# A minibinder against a bacterial alpha/beta fold hydrolase

Target, a bacterial alpha/beta fold hydrolase or one domain of it: LKGVAVYMYYVYVNDINIAVYDLNPSAKKTVLFIHGWPLGHKIFEYQTNILPKLGYRTVSIDLRGFGKSDATSGGYTYSQLADDIYKVVHAIGLKDFTLVGFSMGGAIVLKYMSLFNGYGVSKLVLAAAAA

Starting binder, 93 residues: GEKEVIQELFKEFIEIIKENFELTKEDEEKLKKLKKDSKSDFGKTFKDVVIGMIKLFVEKASKQKIDKEVKITLQNILILLQILVLDLLDKEN

Predicted structure:
Amino acid sequence: LKGVAVYMYYVYVNDINIAVYDLNPSAKKTVLFIHGWPLGHKIFEYQTNILPKLGYRTVSIDLRGFGKSDATSGGYTYSQLADDIYKVVHAIGLKDFTLVGFSMGGAIVLKYMSLFNGYGVSKLVLAAAAA
Amino acid sequence: GEKEVIQELFKEFIEIIKENFELTKEDEEKLKKLKKDSKSDFGKTFKDVVIGMIKLFVEKASKQKIDKEVKITLQNILILLQILVLDLLDKEN
């Protein structure tokens, strides 16, 4: 991947590995992308192909049960998914970031805002799925 | 820079809307205002343009079925615009 530093790594939260895709991690402006069901981090590739070139750090994850993240037999509530995100945010030290949720990911990020009083979030973007 | 990218995305959004949706005279007047505002100012005006574009897209997409690829493209443009315009507003403050 020429011209953009790409870091894929796992973060251990809630006894599972969450896959994190972290582009341009030294940039001061951070966007965190949360996908919807039954998708994965790649739904944001349009944005993640452009934003790092404009000086943004883009962070996306695969939610539990999706992509390269661990699956569990249960615990797929919005509260659990939001808690996974909260602990990832803490684990990698994200601060003052734009939080983007697409489709069901929008409901998850709203739950995050409610449960954690918007910890670390400076801007919120909600994107509805096509009807 | 960011402003040039924002303005190009505004132009692209408007072109895609015109080519893919049946527009009333009222819709066309809304697009004319959005196009004019997309060229005039920074920050606050761009925010109003993005809001107007979101409202128009949601309204038209709820009443007319369009190709899924076109819908996805418009959604991607709007997500990117929201991120960029929010950042631009911070810089102006």

The site spanned the target's helical residues Y46, Q47, I50, L51 and L54, the neighboring loop residue Y56, and strands bearing V31, F33, V100, V125 and A127. Target K29 and K123 added positive charge. The binder lay across this surface mainly through helix 4, with help from helix 1. All structures and binding effects here were computed rather than measured, and they may be mistaken.

Each variant combined several edits to the binder and was compared with the running best, initially the starting design.

## Helices 3 and 4 of the binder

Variant 1 combined S62→T in helix 3 with K71→R, N76→D and I77→K in helix 4. S62 had no stable contact, K71 met target A130 and A131, N76 touched target Y46 and hydrogen-bonded to Q47, and I77 grazed Y46. The set was predicted to be advantageous and became the running best. K77 lay against target Y46 and hydrogen-bonded to it, D76 kept the asparagine's contacts, and R71 lost its hold. Lysine's long stem and polar tip may suit a tyrosine neighbor, though no edit was isolated.

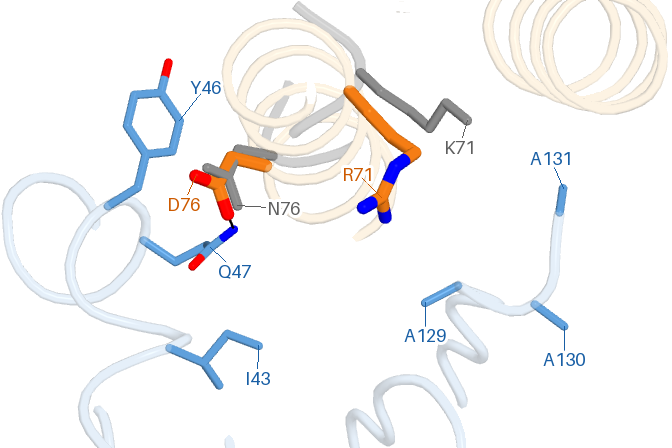
N76→D and K71→R near target Y46, Q47, A130 and A131, with old side chains gray, new ones orange and target residues blue. Throughout, dashed lines are the polar contacts of just the one model drawn; the description keeps to bonds found in a majority of the models.

Variant 2 introduced I51→K, F57→Y and A61→G in helix 3, and I72→K in helix 4. Only A61 had reached the target, brushing A131. These edits were also predicted to be advantageous, and all were carried forward. K72 rested on target I43 and hydrogen-bonded to its backbone, while the other three made no lasting contact. That bond may have contributed, but so may changes within the binder.

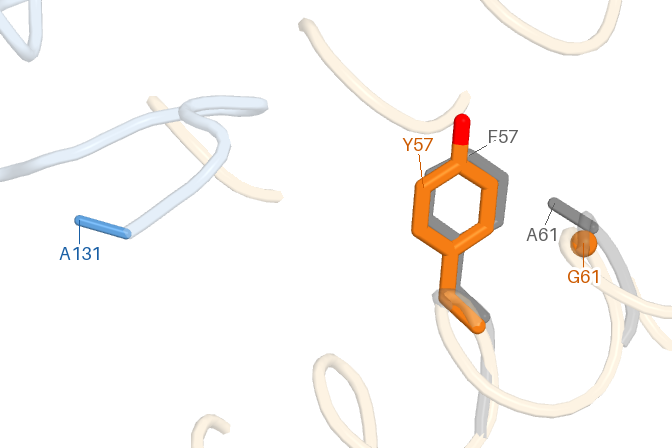
F57→Y and A61→G with target A131.

## The hydrophobic center and its charged rim

Variant 3 made Q75→H, I79→T, I83→F and K91→R. Q75 had touched target F102, I79 sat on Q47 and A127, and I83 nestled among V31, F33, L51, Y56 and V100. Binder K91 lay near the like-charged target K29. The combination was predicted to be severely damaging. F83 reached target T98 but lost F33 and V100, suggesting that the ring fitted the pocket poorly. The other edited positions kept their neighbors, but the salt bridge from binder E2 to target K29 disappeared.

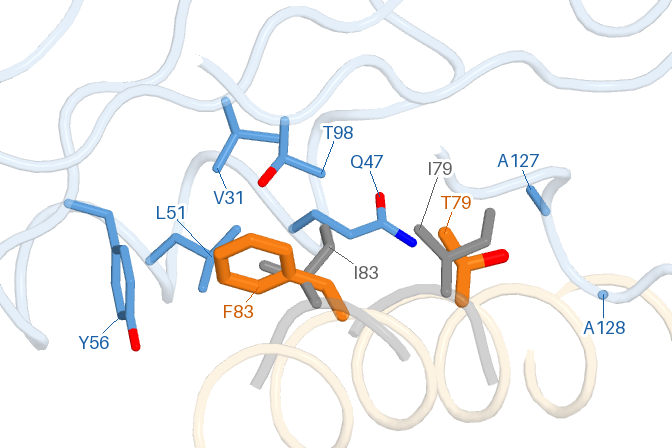
I83→F and I79→T among target V31, Q47, L51, Y56, T98 and A127.

Variant 4 carried L80→F, L84→R, L86→A and D87→S. L80 had covered target Y46, I50 and L51, L84 met L54 and Y56, and L86 leaned on K123. D87 formed a salt bridge with target K29 and a hydrogen bond with Y56. Predicted to be highly damaging, the set left no reliable binding arrangement. Placing a charge on a hydrophobic patch while removing the acid beside target K29 may have been responsible.

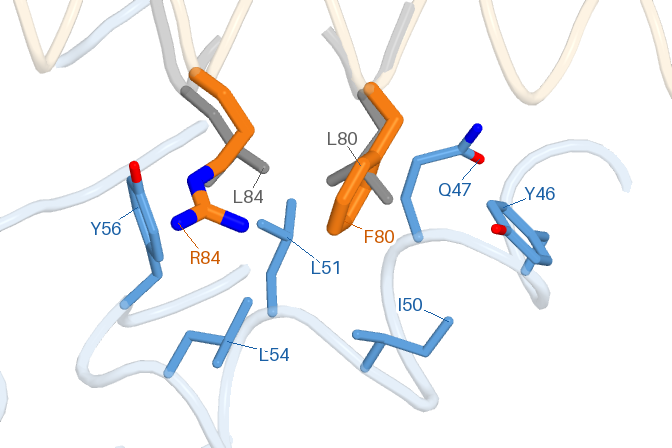
L80→F and L84→R beside target Y46, I50, L51, L54 and Y56.

In variant 5, K72→M, I79→V, L86→A and D87→L replaced residues touching target I43, Q47 and A127, K123, and K29 and Y56, respectively. The result was predicted to be damaging. M72 lost contact, A86 scarcely reached the target, and V79 added target F102. L87 met target V31 and Y56, but neither it nor binder E2 paired with K29. The new hydrophobic contacts apparently did not make up for the losses.

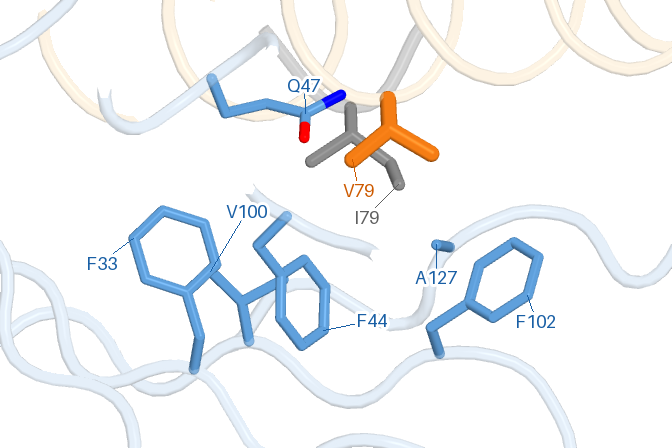
I79→V near target F33, Q47, V100, F102 and A127.

Variant 6 brought D76→E, K77→D, L80→H and L86→Y. The first three positions had surrounded target Y46, while L86 touched K123. The edits were predicted to be very damaging, and the binder could not be placed with confidence. Polar histidine may have been a poor cover for target I50 and L51, but there were no dependable contacts to check.

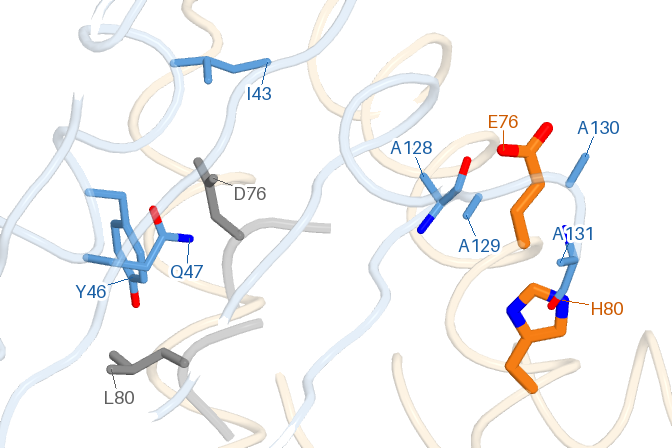
L80→H and D76→E laid onto the running best's pose, near target I43, Y46 and Q47.

Variant 7 contained Q75→V, D76→P, L80→A and L86→I, at positions contacting target F102, Y46 and Q47, the Y46/I50/L51 patch, and K123. It was predicted to be strongly damaging. V75 and I86 kept their partners, but A80 reached only target Y46, and P76 lost the side-chain hydrogen bond to Q47. Binder E2 also released target K29 and Y56. Alanine probably left the patch underfilled, and proline may have strained helix 4.

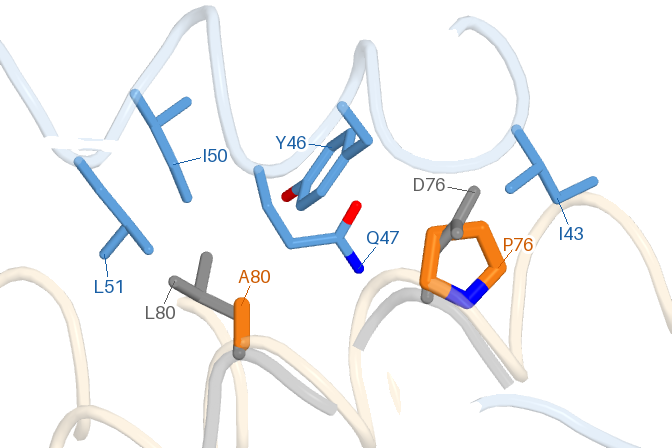
L80→A and D76→P against target Y46, Q47, I50 and L51.

Variant 8 combined I79→L, Q82→L, L84→A and L86→F. I79 had rested on target Q47 and A127, Q82 on V125, L84 on L54 and Y56, and L86 on K123. Together the edits were predicted to be severely damaging. L79 traded target A127 for F44 and V100, and L82 stayed on V125. A84 lost target L54 and only skimmed Y56, while F86 hardly met K123. Thinner packing at this end of the helix was a plausible cause.

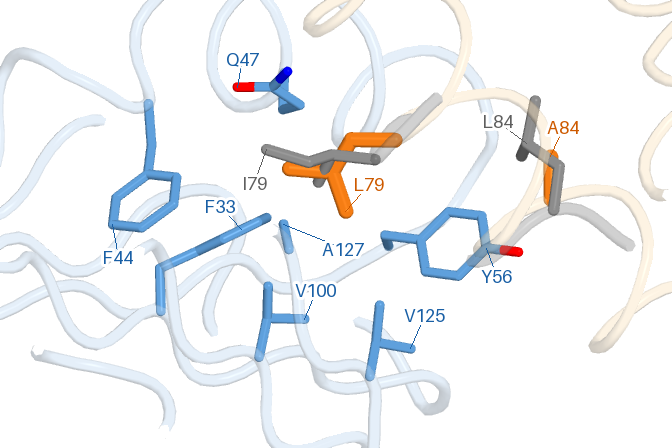
I79→L and L84→A near target F44, Q47, Y56, V100 and A127.

## The target's helical face

Variant 9 made G1→S, I17→M, D76→N and L80→V. G1 and I17 had no steady partners, D76 bonded to target Q47, and L80 covered Y46, I50 and L51. The changes were predicted to be tolerated, with no clear gain, so the running best stayed. N76 preserved the aspartate's contacts. V80 touched target Y46 and Q47, and binder L84 picked up L51, perhaps compensating for the smaller side chain.

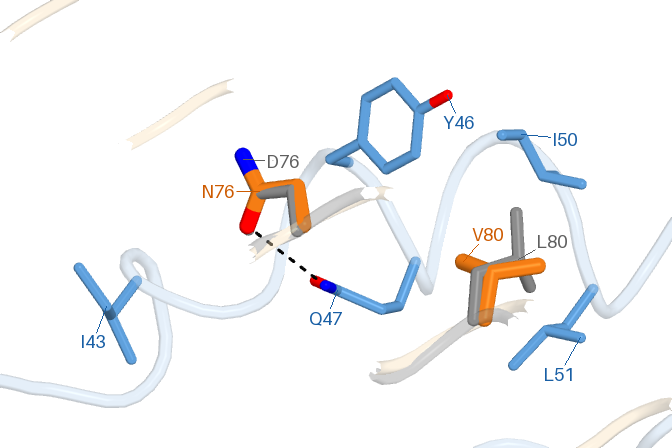
L80→V and D76→N beside target Y46, Q47, I50 and L51.

Variant 10 introduced L9→F in helix 1, plus L80→Y, L84→F and D90→N. L9 had grazed target Y46, L80 and L84 covered the patch from Y46 to Y56, and D90 formed a salt bridge with K123. This set was predicted to be highly damaging, with no trustworthy pose. The added rings may have crowded the helical face, and asparagine could not supply the lost charge.

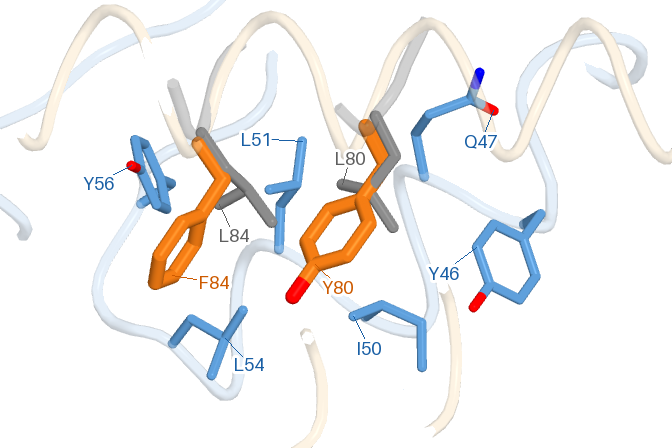
L80→Y and L84→F facing target Y46, I50, L51, L54 and Y56.

## The pocket between the target's helix and sheet

Variant 11 carried K72→Y, L80→I, I83→R and D90→N. K72 had bonded to target I43, L80 covered the helical patch, I83 filled the pocket, and D90 paired with K123. The edits were predicted to be very damaging, leaving the binder's position uncertain. Burying arginine among hydrophobic side chains seemed the likeliest cost, although it was not tested alone.

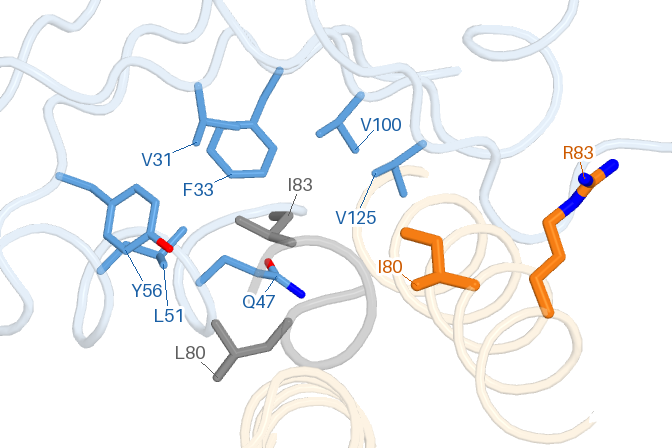
I83→R and L80→I laid onto the running best's pose, near target V31, F33, L51, Y56 and V100.

In variant 12, Q75→N, I79→L, Q82→S and I83→M altered residues touching target F102, Q47 and A127, V125, and the pocket. Despite their conservative chemistry, they were predicted to be strongly damaging. N75 lost target F102, S82 lost V125, and L79 again swapped A127 for F44 and V100. M83 stayed in the pocket without touching target Y56. Side-chain length and branching therefore seemed to matter along the sheet.

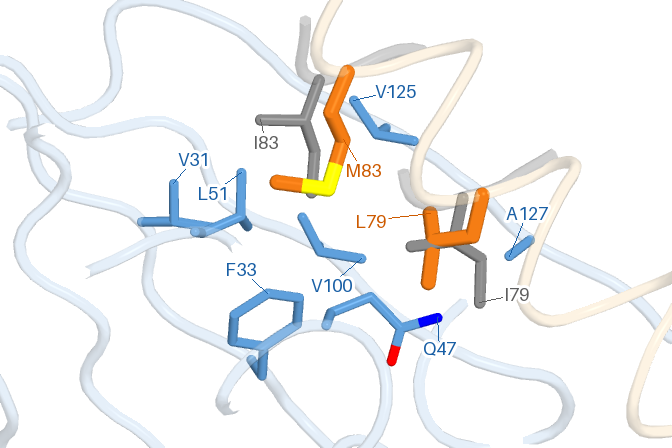
I83→M and I79→L among target V31, F33, Q47, L51, V100 and A127.

Variant 13 combined K72→L, D76→G, I79→S and I83→V, where the old residues had met target I43, Y46 and Q47, Q47 and A127, and the pocket. The outcome was predicted to be severely damaging. L72 still touched target I43 and S79 hydrogen-bonded to Q47, but G76 made only glancing contact and V83 retained just Y56. Binder D87 switched from target K29 to K123. The smaller residues probably hollowed out the center and let the helix shift.

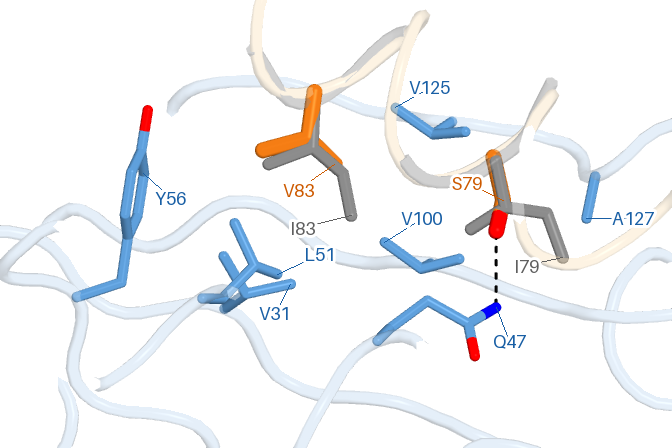
I83→V and I79→S near target V31, Q47, L51, Y56, V100 and A127.

## Contacts around target Q47 and Y56

Variant 14 made E2→L, L9→F, D76→S and L80→I. E2 had bonded to target K29 and Y56, L9 brushed Y46, D76 bonded to Q47, and L80 covered the helical patch. The combination was predicted to be highly damaging. L2 made no stable contact, S76 lost target Q47, and I80 exchanged L51 for Q47. The missing polar bonds likely outweighed the new contact between F9 and target I50.

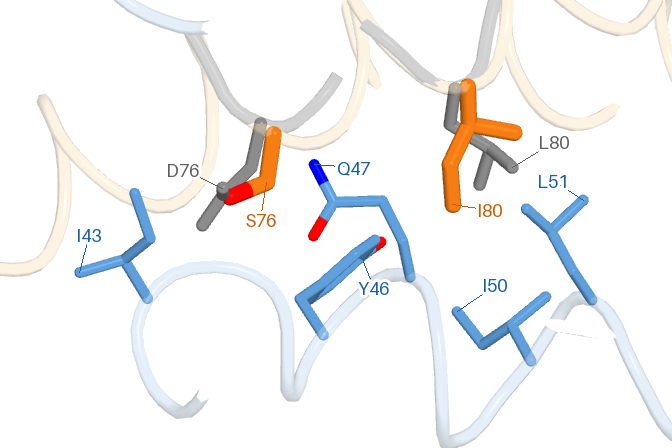
L80→I and D76→S against target Y46, Q47, I50 and L51.

Variant 15 contained D41→S in a loop, G43→A in helix 3, K72→E and D76→N. The first two had no steady contacts, while K72 bonded to target I43 and D76 to Q47. The edits were predicted to be tolerated, roughly matching the running best without replacing it. N76 again kept the aspartate's contacts, whereas E72 let go of the target. Neither the charge at binder position 76 nor the bond to target I43 appeared essential.

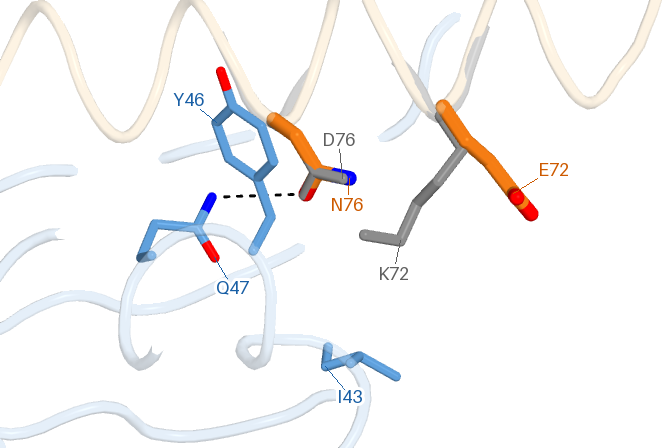
D76→N and K72→E near target I43, Y46 and Q47.

Variant 16 brought L80→F, Q82→L, L84→A and L86→A, replacing contacts with the target's helical patch, V125, L54 and Y56, and K123. It was predicted to be very damaging. F80 spread onto target Q47 and L54, L82 and A86 kept their partners, and A84 only brushed Y56. Binder K77 lost target Y46, and D76 lost a hydrogen bond to Q47. The ring may have displaced these neighbors while alanine left a gap at 84.

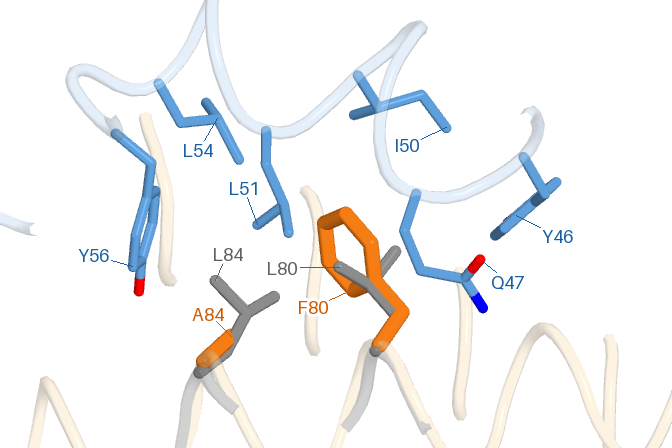
L80→F and L84→A beside target Y46, Q47, I50, L51, L54 and Y56.

Variant 17 introduced K77→Q, I79→P, I83→P and L84→A. These positions had touched target Y46, Q47 and A127, the pocket, and L54 and Y56. Predicted to be severely damaging, the edits yielded no credible complex. Proline cannot donate a backbone hydrogen bond, so two of them a turn apart probably disrupted helix 4.

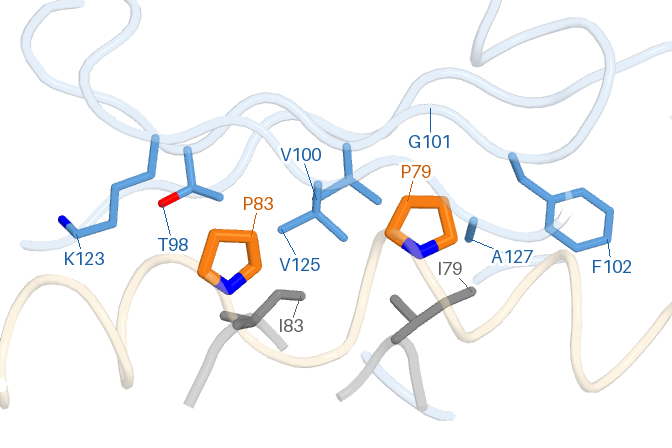
I83→P and I79→P laid onto the running best's pose, near target V100, F102, V125 and A127.

Variant 18 combined E2→M, K77→I, L80→I and Q82→S. E2 had bonded to target K29 and Y56, K77 bonded to Y46, L80 covered the helical patch, and Q82 touched V125. The set was predicted to be strongly damaging. I80 and S82 retained their partners, but M2 and I77 only grazed theirs. Losing the salt bridge and hydrogen bonds at those two positions was the likeliest explanation.

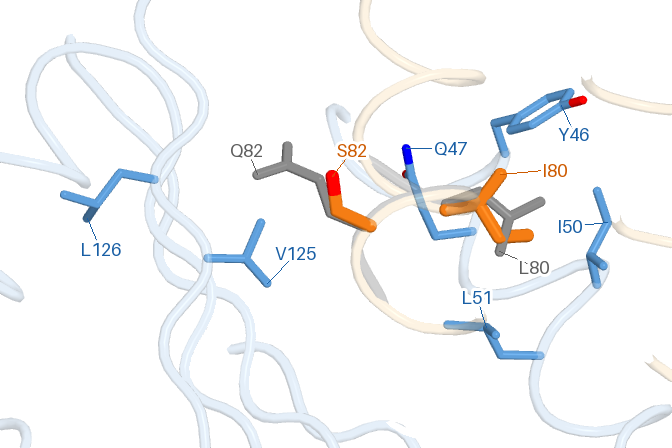
L80→I and Q82→S near target Y46, I50, L51 and V125.

## What the target wants from a binder

Variant 2 was the best design overall, with a confidently modelled interface and better predicted binding than the start. It carried I51→K, F57→Y, A61→G, S62→T, K71→R, I72→K, N76→D and I77→K.

Final binder: GEKEVIQELFKEFIEIIKENFELTKEDEEKLKKLKKDSKSDFGKTFKDVVKGMIKLYVEKGTKQKIDKEVRKTLQDKLILLQILVLDLLDKEN

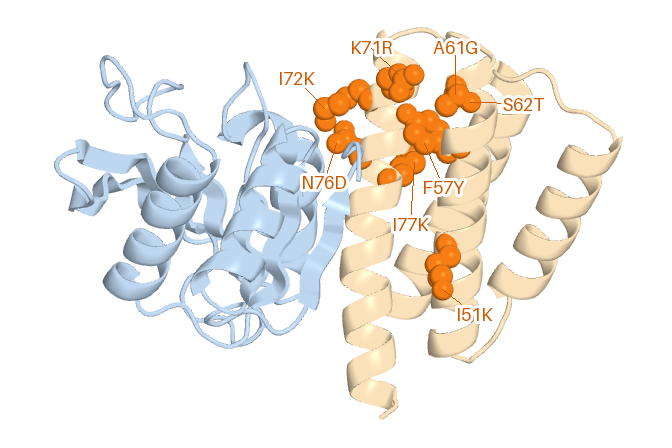
The whole final complex, with the target pale blue, the binder pale orange and side chains changed from the start as orange spheres.

Because edits came in groups, preferences at single positions remained inferences. The predictions favored an unbroken helix 4 with a stripe of medium-sized aliphatic side chains: I79 over target Q47 and A127, I83 in the pocket, and L80 and L84 along the target's helical face. Valine was tolerated at 80 in one setting. Binder Q75, Q82 and L86 extended the contact over target F102, V125 and K123.

Around that stripe, the predictions favored aspartate or asparagine at 76 for target Q47, and lysine at 77 for target Y46. They also favored acids facing the target's lysines, with E2 and D87 at K29 and Y56, and D90 at K123. Binder position 72 was more forgiving. The changes to avoid were rings, charges or very small residues in the stripe, prolines in helix 4, and removal of the acids along the rim.